# Nanobody substitutions at the surface of a helix-turn-helix transcriptional regulator

The starting design is a 114-residue nanobody (VHH) modelled against a helix-turn-helix transcriptional regulator. All structures and effects here come from comparing predicted complexes, not from measurement.

Target sequence: MLANKQALFDIRIQKRLTQKDLALASGLSERTINTYESDIDNLRNARYKNVEKVANALGVSVDEIFLSTVSEKPKQTA

Starting design: QVQLVESGGGLVQAEGSLRLSCLVSGDVDRLVVMGWYRQAPGKQREFVARIYVSDNTEYADSVRGRFTISKDNSKKTLYLQMGSLQPEDTAVYYCRLNYPGIYWGQGTQVTVSS

Backbone model:
């Protein structure tokens, strides 16, 4: 089911970053970012250290990336 | 090699203002995510402000409306304009860059006297 990509995608779009920008800031490949955004199960199966890098680059907690709906005012943690 | 060097800290009275600078040196051509963090004695380092390559900005609630983050891409410099300073803002302020990896500056002391 493809409904699971929304939280990471929504957070990135809110910050007006391209997938390439997020890849650079997190130290991951653009393909990896696209894979994480396409299906939440790819993100759930990812190594924790990689998810942490993405969360840090976006200034959110790891838990916030897995939310189905991102609040308009996410906490700034990392 | 990438280095971040903060400057502009100092001693200021309450309600005063300071402007911090962070010069990014080395082989960096795109300042994708940059921010300011601070650490008071005996406390954990906390987020202050962040700016993205898109120029979107984010602020901790405790500083919103008083601090302004900005950058100058041509000078590879990040700024934090701090106004209406209070003793609770006393901390070492650190510049951070996300650019394949996380880079930190060494910090600059800001001390706000009552």
């Amino acid at each position: 089911m493809l409904a699971n990509k929304q939280a990471l995608f929504d957070i990135r779009i809110q910050k007006r970053l391209t997938q390439k920008d997020l890849a650079l800031a997190s130290g991951l490949s653009e393909r990896t970012i696209n894979t994480y955004e396409s299906d939440i199960d790819n993100l759930r199966n990812a190594r924790y250290k990689n998810v942490e890098k993405v969360a840090n680059a976006l200034g959110v907690s790891v838990d916030e990336i897995f939310l189905s709906t991102v609040s308009e005012k996410p906490k700034q943690t990392a | 090699q990438v280095q971040l060097v903060e400057s502009g800290g100092g001693l200021v009275q309450a309600e005063g203002s300071l402007r911090l600078s962070c010069l990014v040196s080395g082989d960096v051509d795109r300042l994708v995510v940059m921010g300011w963090y601070r650490q008071a004695p005996g406390k954990q380092r906390e987020f202050v402000a962040r700016i993205y390559v898109s120029d979107n900005t984010e602020y901790a609630d405790s500083v919103r409306g008083r601090f302004t983050i900005s950058k100058d891409n041509s000078k590879k410099t990040l700024y934090l304009q701090m106004g209406s300073l209070q003793p609770e803002d006393t901390a070492v302020y650190y510049c951070r860059l996300n650019y394949p990896g996380i880079y930190w500056g060494q910090g600059t002391q800001v001390t706000v006297s009552s």

Numbering is sequential along each chain and follows no antibody scheme. Residues belong to the binder unless labelled as the target's.

CDR2 lies against target residues Q14 to L17, with Y52, S54, N56 and E58 gathered around target K15. CDR1 and CDR3 meet the helix that carries target D21, L24 and A25. Framework residues Y37 and F47, along with R50 and E58, reach the target's C-terminal tail. This design is the initial reference, and any mutant predicted to improve on the reference replaces it.

## CDR contacts along target residues 14 to 25

The predicted interaction between the target and the D29P mutant is essentially unaffected. Neither aspartate nor proline makes a lasting target contact at this CDR1 position, which probably explains why losing a charge and restricting the backbone matter so little. D29 stays.

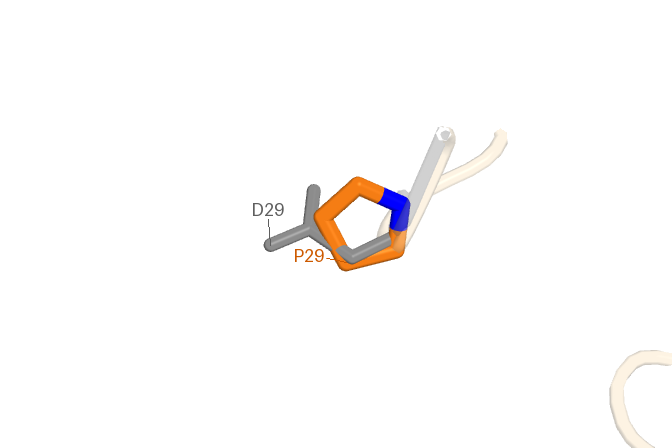
D29P, with the old side chain in gray and the new one in orange; target residues, blue in the close-ups, are too distant to be drawn here. Throughout, dashed lines are the polar contacts of just the one model drawn; some don't hold up in repeat predictions, and the text doesn't count them.

The modelled interface of N56I is likely better than that of the reference. In CDR2, the asparagine hydrogen-bonds to the backbone of target Q14 and rests against target K15 and R16. Isoleucine gives up the bond but keeps the packing. Lysine and arginine have long hydrocarbon stems beneath their charged tips, and a nonpolar neighbour may suit these better than an amide that is costly to remove from water. The N56I mutant becomes the reference.

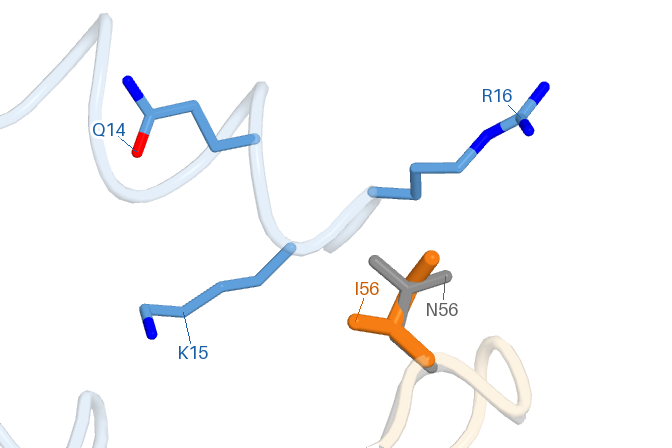
N56I beside target Q14, K15 and R16.

Carrying N98A, the binder is predicted to bind like the reference. The CDR3 asparagine lies against target A25, whereas alanine meets target A57. One modest packing contact appears to stand in for another, and the substitution is not kept.

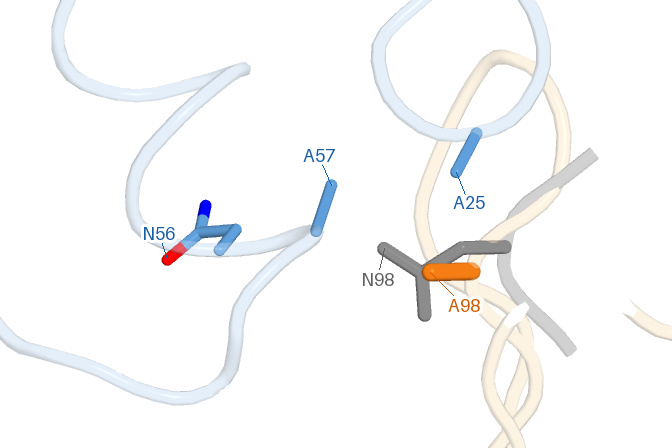
N98A with target A25, N56 and A57.

V32R is likely a large setback for predicted binding. The CDR1 valine sits against target D21, L24 and A25. Arginine keeps the first two contacts and forms a salt bridge with target D21, on which V53 also gains packing. However, R30 loses its own bridge to that aspartate, and both R30 and Y99 come away from target L24. The long side chain seems to displace its neighbours at a site better fitted to a compact one, so V32 stays.

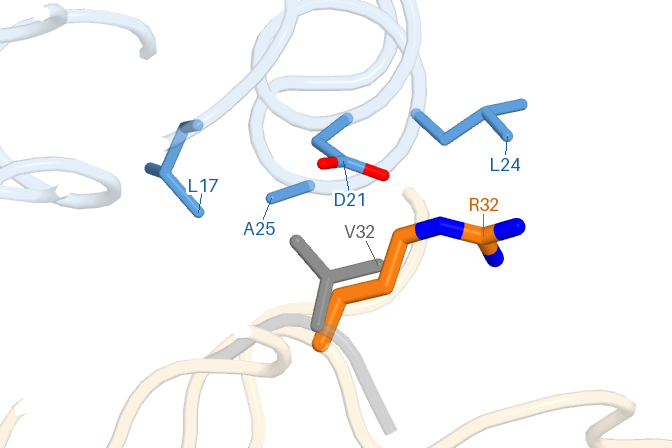
V32R with target L17, D21, L24 and A25.

In the computational screen, S54G is predicted to weaken binding. The CDR2 serine hydrogen-bonds to the backbone of target K15 and leans on target R16, while glycine holds no consistent contact. The missing interactions are the simplest explanation, although a more flexible loop could add to the cost. S54 is retained.

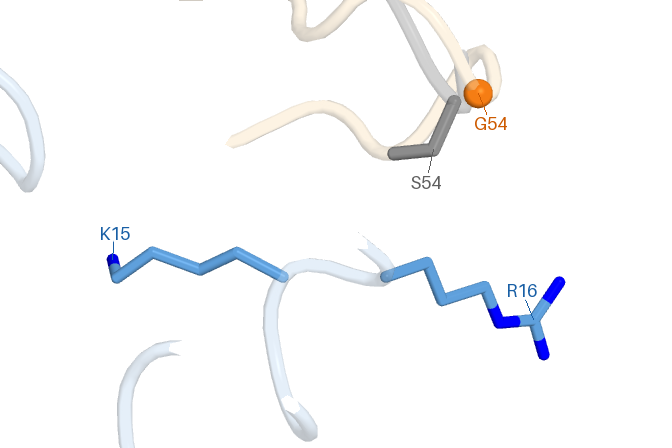
S54G next to target K15 and R16.

The computed interaction with the target is about the same for Y99F. Either aromatic ring at this CDR3 position lies on target L24, suggesting that the tyrosine hydroxyl adds little to this nonpolar contact. The reference keeps Y99.

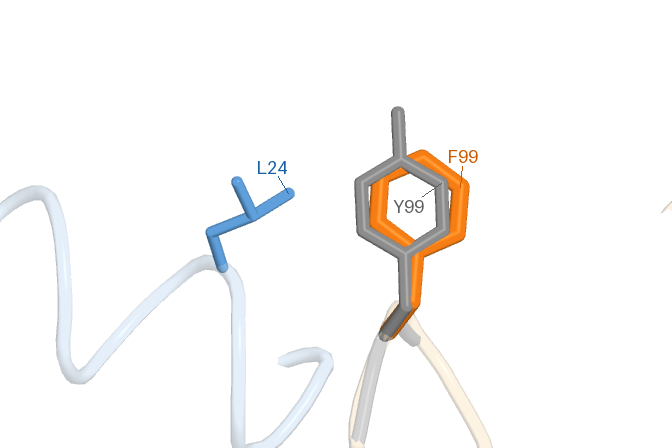
Y99F and target L24.

## Around target K15 and residues 56 to 59

The modelled interface of Y52D is likely far worse than that of the reference. The CDR2 tyrosine packs against target K15 and L17 and hydrogen-bonds to both target K15 and the backbone of target L58, linking two separate stretches of the chain. The mutant cannot be placed reliably on the target, so its contacts are unknown. Aspartate could in principle pair with lysine, but it presumably lacks the reach and nonpolar surface needed here. Y52 stays.

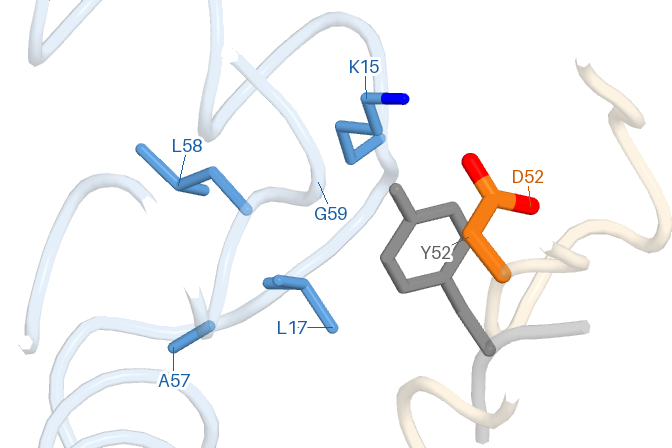
Y52D with target K15, L17, A57, L58 and G59.

With Y59F, the binder is expected to bind much as the reference does. This CDR2 tyrosine has no persistent target contact, and phenylalanine only grazes target Q76. The hydroxyl appears unimportant to the interface, and the substitution is not carried forward.

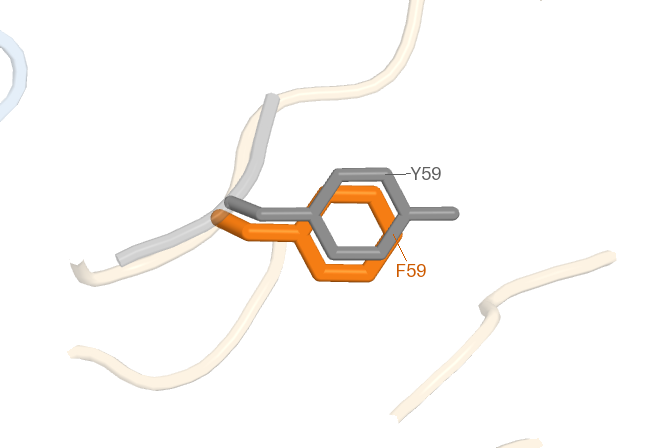
Y59F, with no target residue near enough to be drawn.

E58G is likely a step back in predicted binding. The CDR2 glutamate forms a salt bridge with target K15, which glycine cannot replace, and the hydrogen bond from Y52 to that lysine disappears as well. E58 may therefore both balance the lysine's charge and hold it in position for the tyrosine. It remains in the reference.

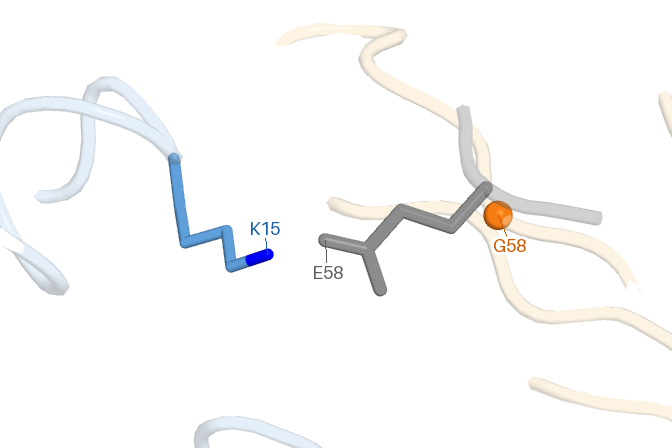
E58G and target K15.

The screen predicts that Y59N leaves binding about unchanged. Asparagine, like tyrosine, makes no sustained contact with the target. Together with Y59F, this suggests that the interface needs neither the ring nor the hydroxyl, even though the adjacent E58 matters. Y59 stays.

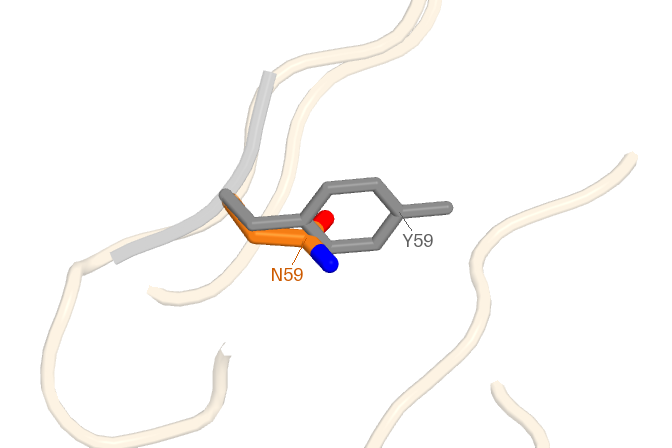
Y59N, with no target residue within drawing distance.

The predicted interaction of the N98V mutant with the target shows little change. Valine exchanges the asparagine's contact with target A25 for packing against target N56 and A57. As with alanine, the new partners bring no evident gain, so this position seems to accept several small side chains. N98 is retained.

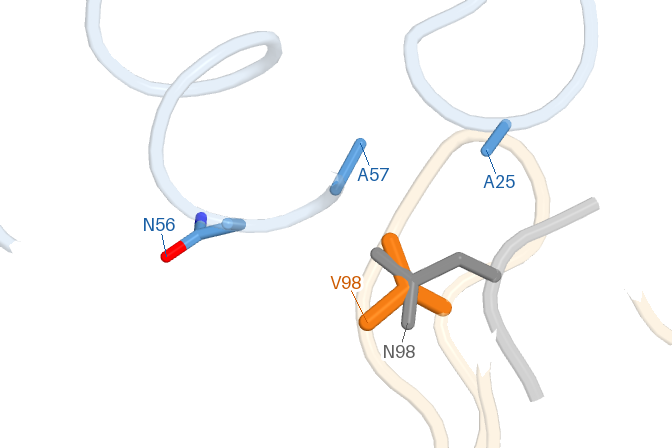
N98V with target A25, N56 and A57.

For Y52W, the computed interface is likely worse than that of the reference. Tryptophan preserves the packing against target K15 and L17, but it loses the hydrogen bond to that lysine and bonds to the backbone of target A57 instead of target L58. The penalty is milder than for aspartate, which suggests that an aromatic ring does part of the job and tyrosine's particular shape and hydrogen bonds do the rest. Y52 again stays.

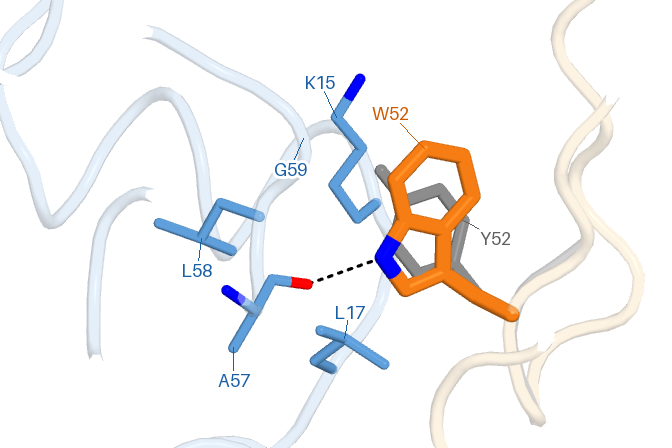
Y52W among target K15, L17, A57, L58 and G59.

Carrying R50N, the binder is predicted to bind less well than the reference. The CDR2 arginine lies against target G59 and hydrogen-bonds to the backbone of target A78. Asparagine loses that bond and only brushes the glycine, probably because it is too short to span the gap. R50 is kept.

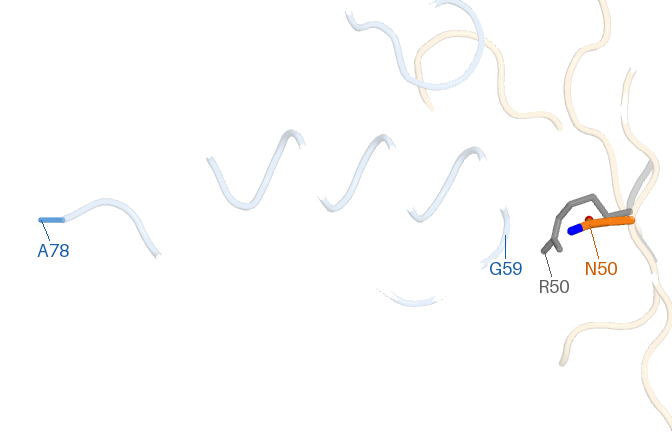
R50N with target G59 and A78.

## The helix bearing target L24 and the neighbouring K15 site

P100Q is likely an improvement in predicted binding. In the reference, this CDR3 proline rests on target L24 and G27. Glutamine gives up the glycine contact, keeps the leucine packing and adds a hydrogen bond between its own backbone and that of target L24. Proline has no backbone NH to donate and constrains the loop, so the gain may owe more to its removal than to glutamine's side chain, although no other mutant tests this. N56I+P100Q becomes the reference.

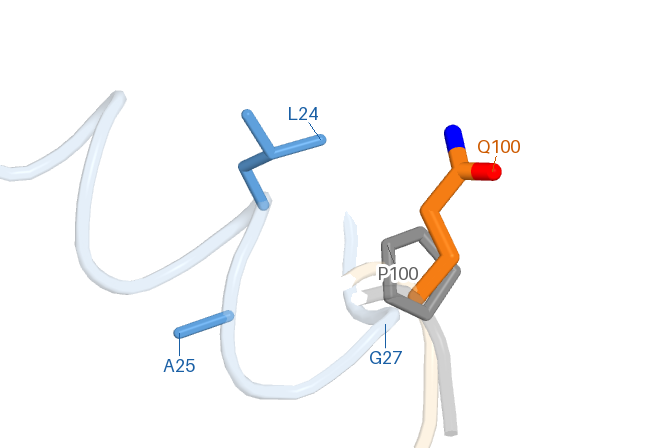
P100Q beside target L24, A25 and G27.

Applied to this new reference, Y52D is predicted to weaken binding severely. Aspartate makes only glancing contact with target K15 and L17 and reproduces none of the tyrosine's hydrogen bonds. S54 also shifts its hydrogen bond from the backbone of target K15 to that of target R16. The change in CDR3 evidently does not make the tyrosine dispensable, and the substitution is dropped.

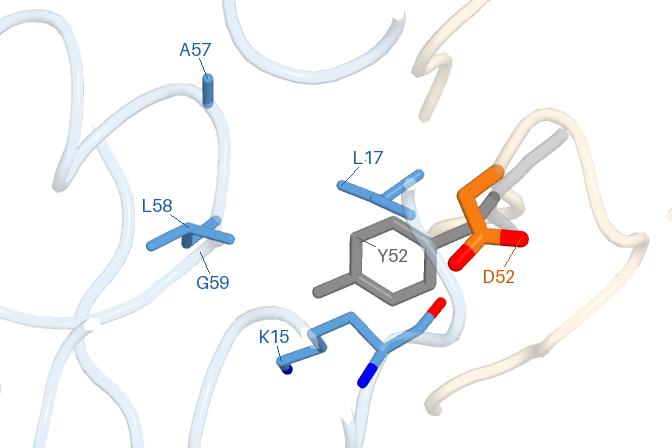
Y52D shown with target K15, L17 and A57 to G59.

The modelled interaction between the target and the R30E mutant is largely unaffected. Reversing this CDR1 charge removes a salt bridge with target D21 and leaves two negative groups close together, which would ordinarily be unfavorable. Meanwhile, R96 and N98 gain hydrogen bonds to target N56. These may compensate, but the contacts at position 30 do not by themselves explain the result. R30 stays.

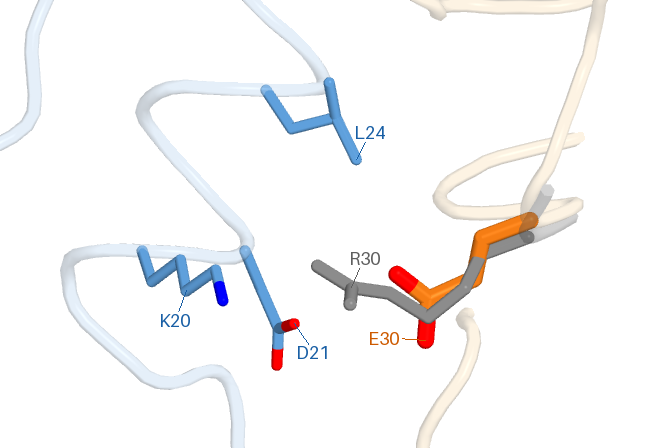
R30E with target K20, D21 and L24.

## The whole interface

The best design is N56I+P100Q. It is predicted to bind far better than the starting design, and its interface is modelled with confidence.

Final design: QVQLVESGGGLVQAEGSLRLSCLVSGDVDRLVVMGWYRQAPGKQREFVARIYVSDITEYADSVRGRFTISKDNSKKTLYLQMGSLQPEDTAVYYCRLNYQGIYWGQGTQVTVSS

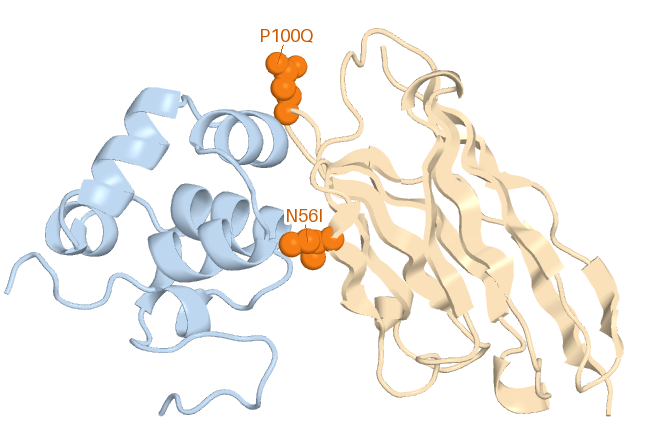
The final complex, with the target in pale blue, the binder in pale orange and the N56I+P100Q side chains as orange spheres.

The predictions favor a binder whose CDR2 surrounds target K15 and its neighbours. Tyrosine at 52 supplies both packing and hydrogen bonds, serine at 54 bonds to the target backbone, and glutamate at 58 pairs with the lysine's charge. Nonpolar isoleucine at 56 suits target K15 and R16, while a long arginine at 50 reaches target G59. Along the helix carrying target D21 to A25, the predictions favor a compact valine at 32 and a residue at 100, such as glutamine, whose backbone can hydrogen-bond to target L24.

Positions 29, 30, 59, 98 and 99 tolerate the substitutions examined without a predicted gain. The changes to avoid are aspartate at 52 and bulky arginine at 32 above all, followed by tryptophan at 52, glycine at 54 or 58, and the shorter asparagine at 50.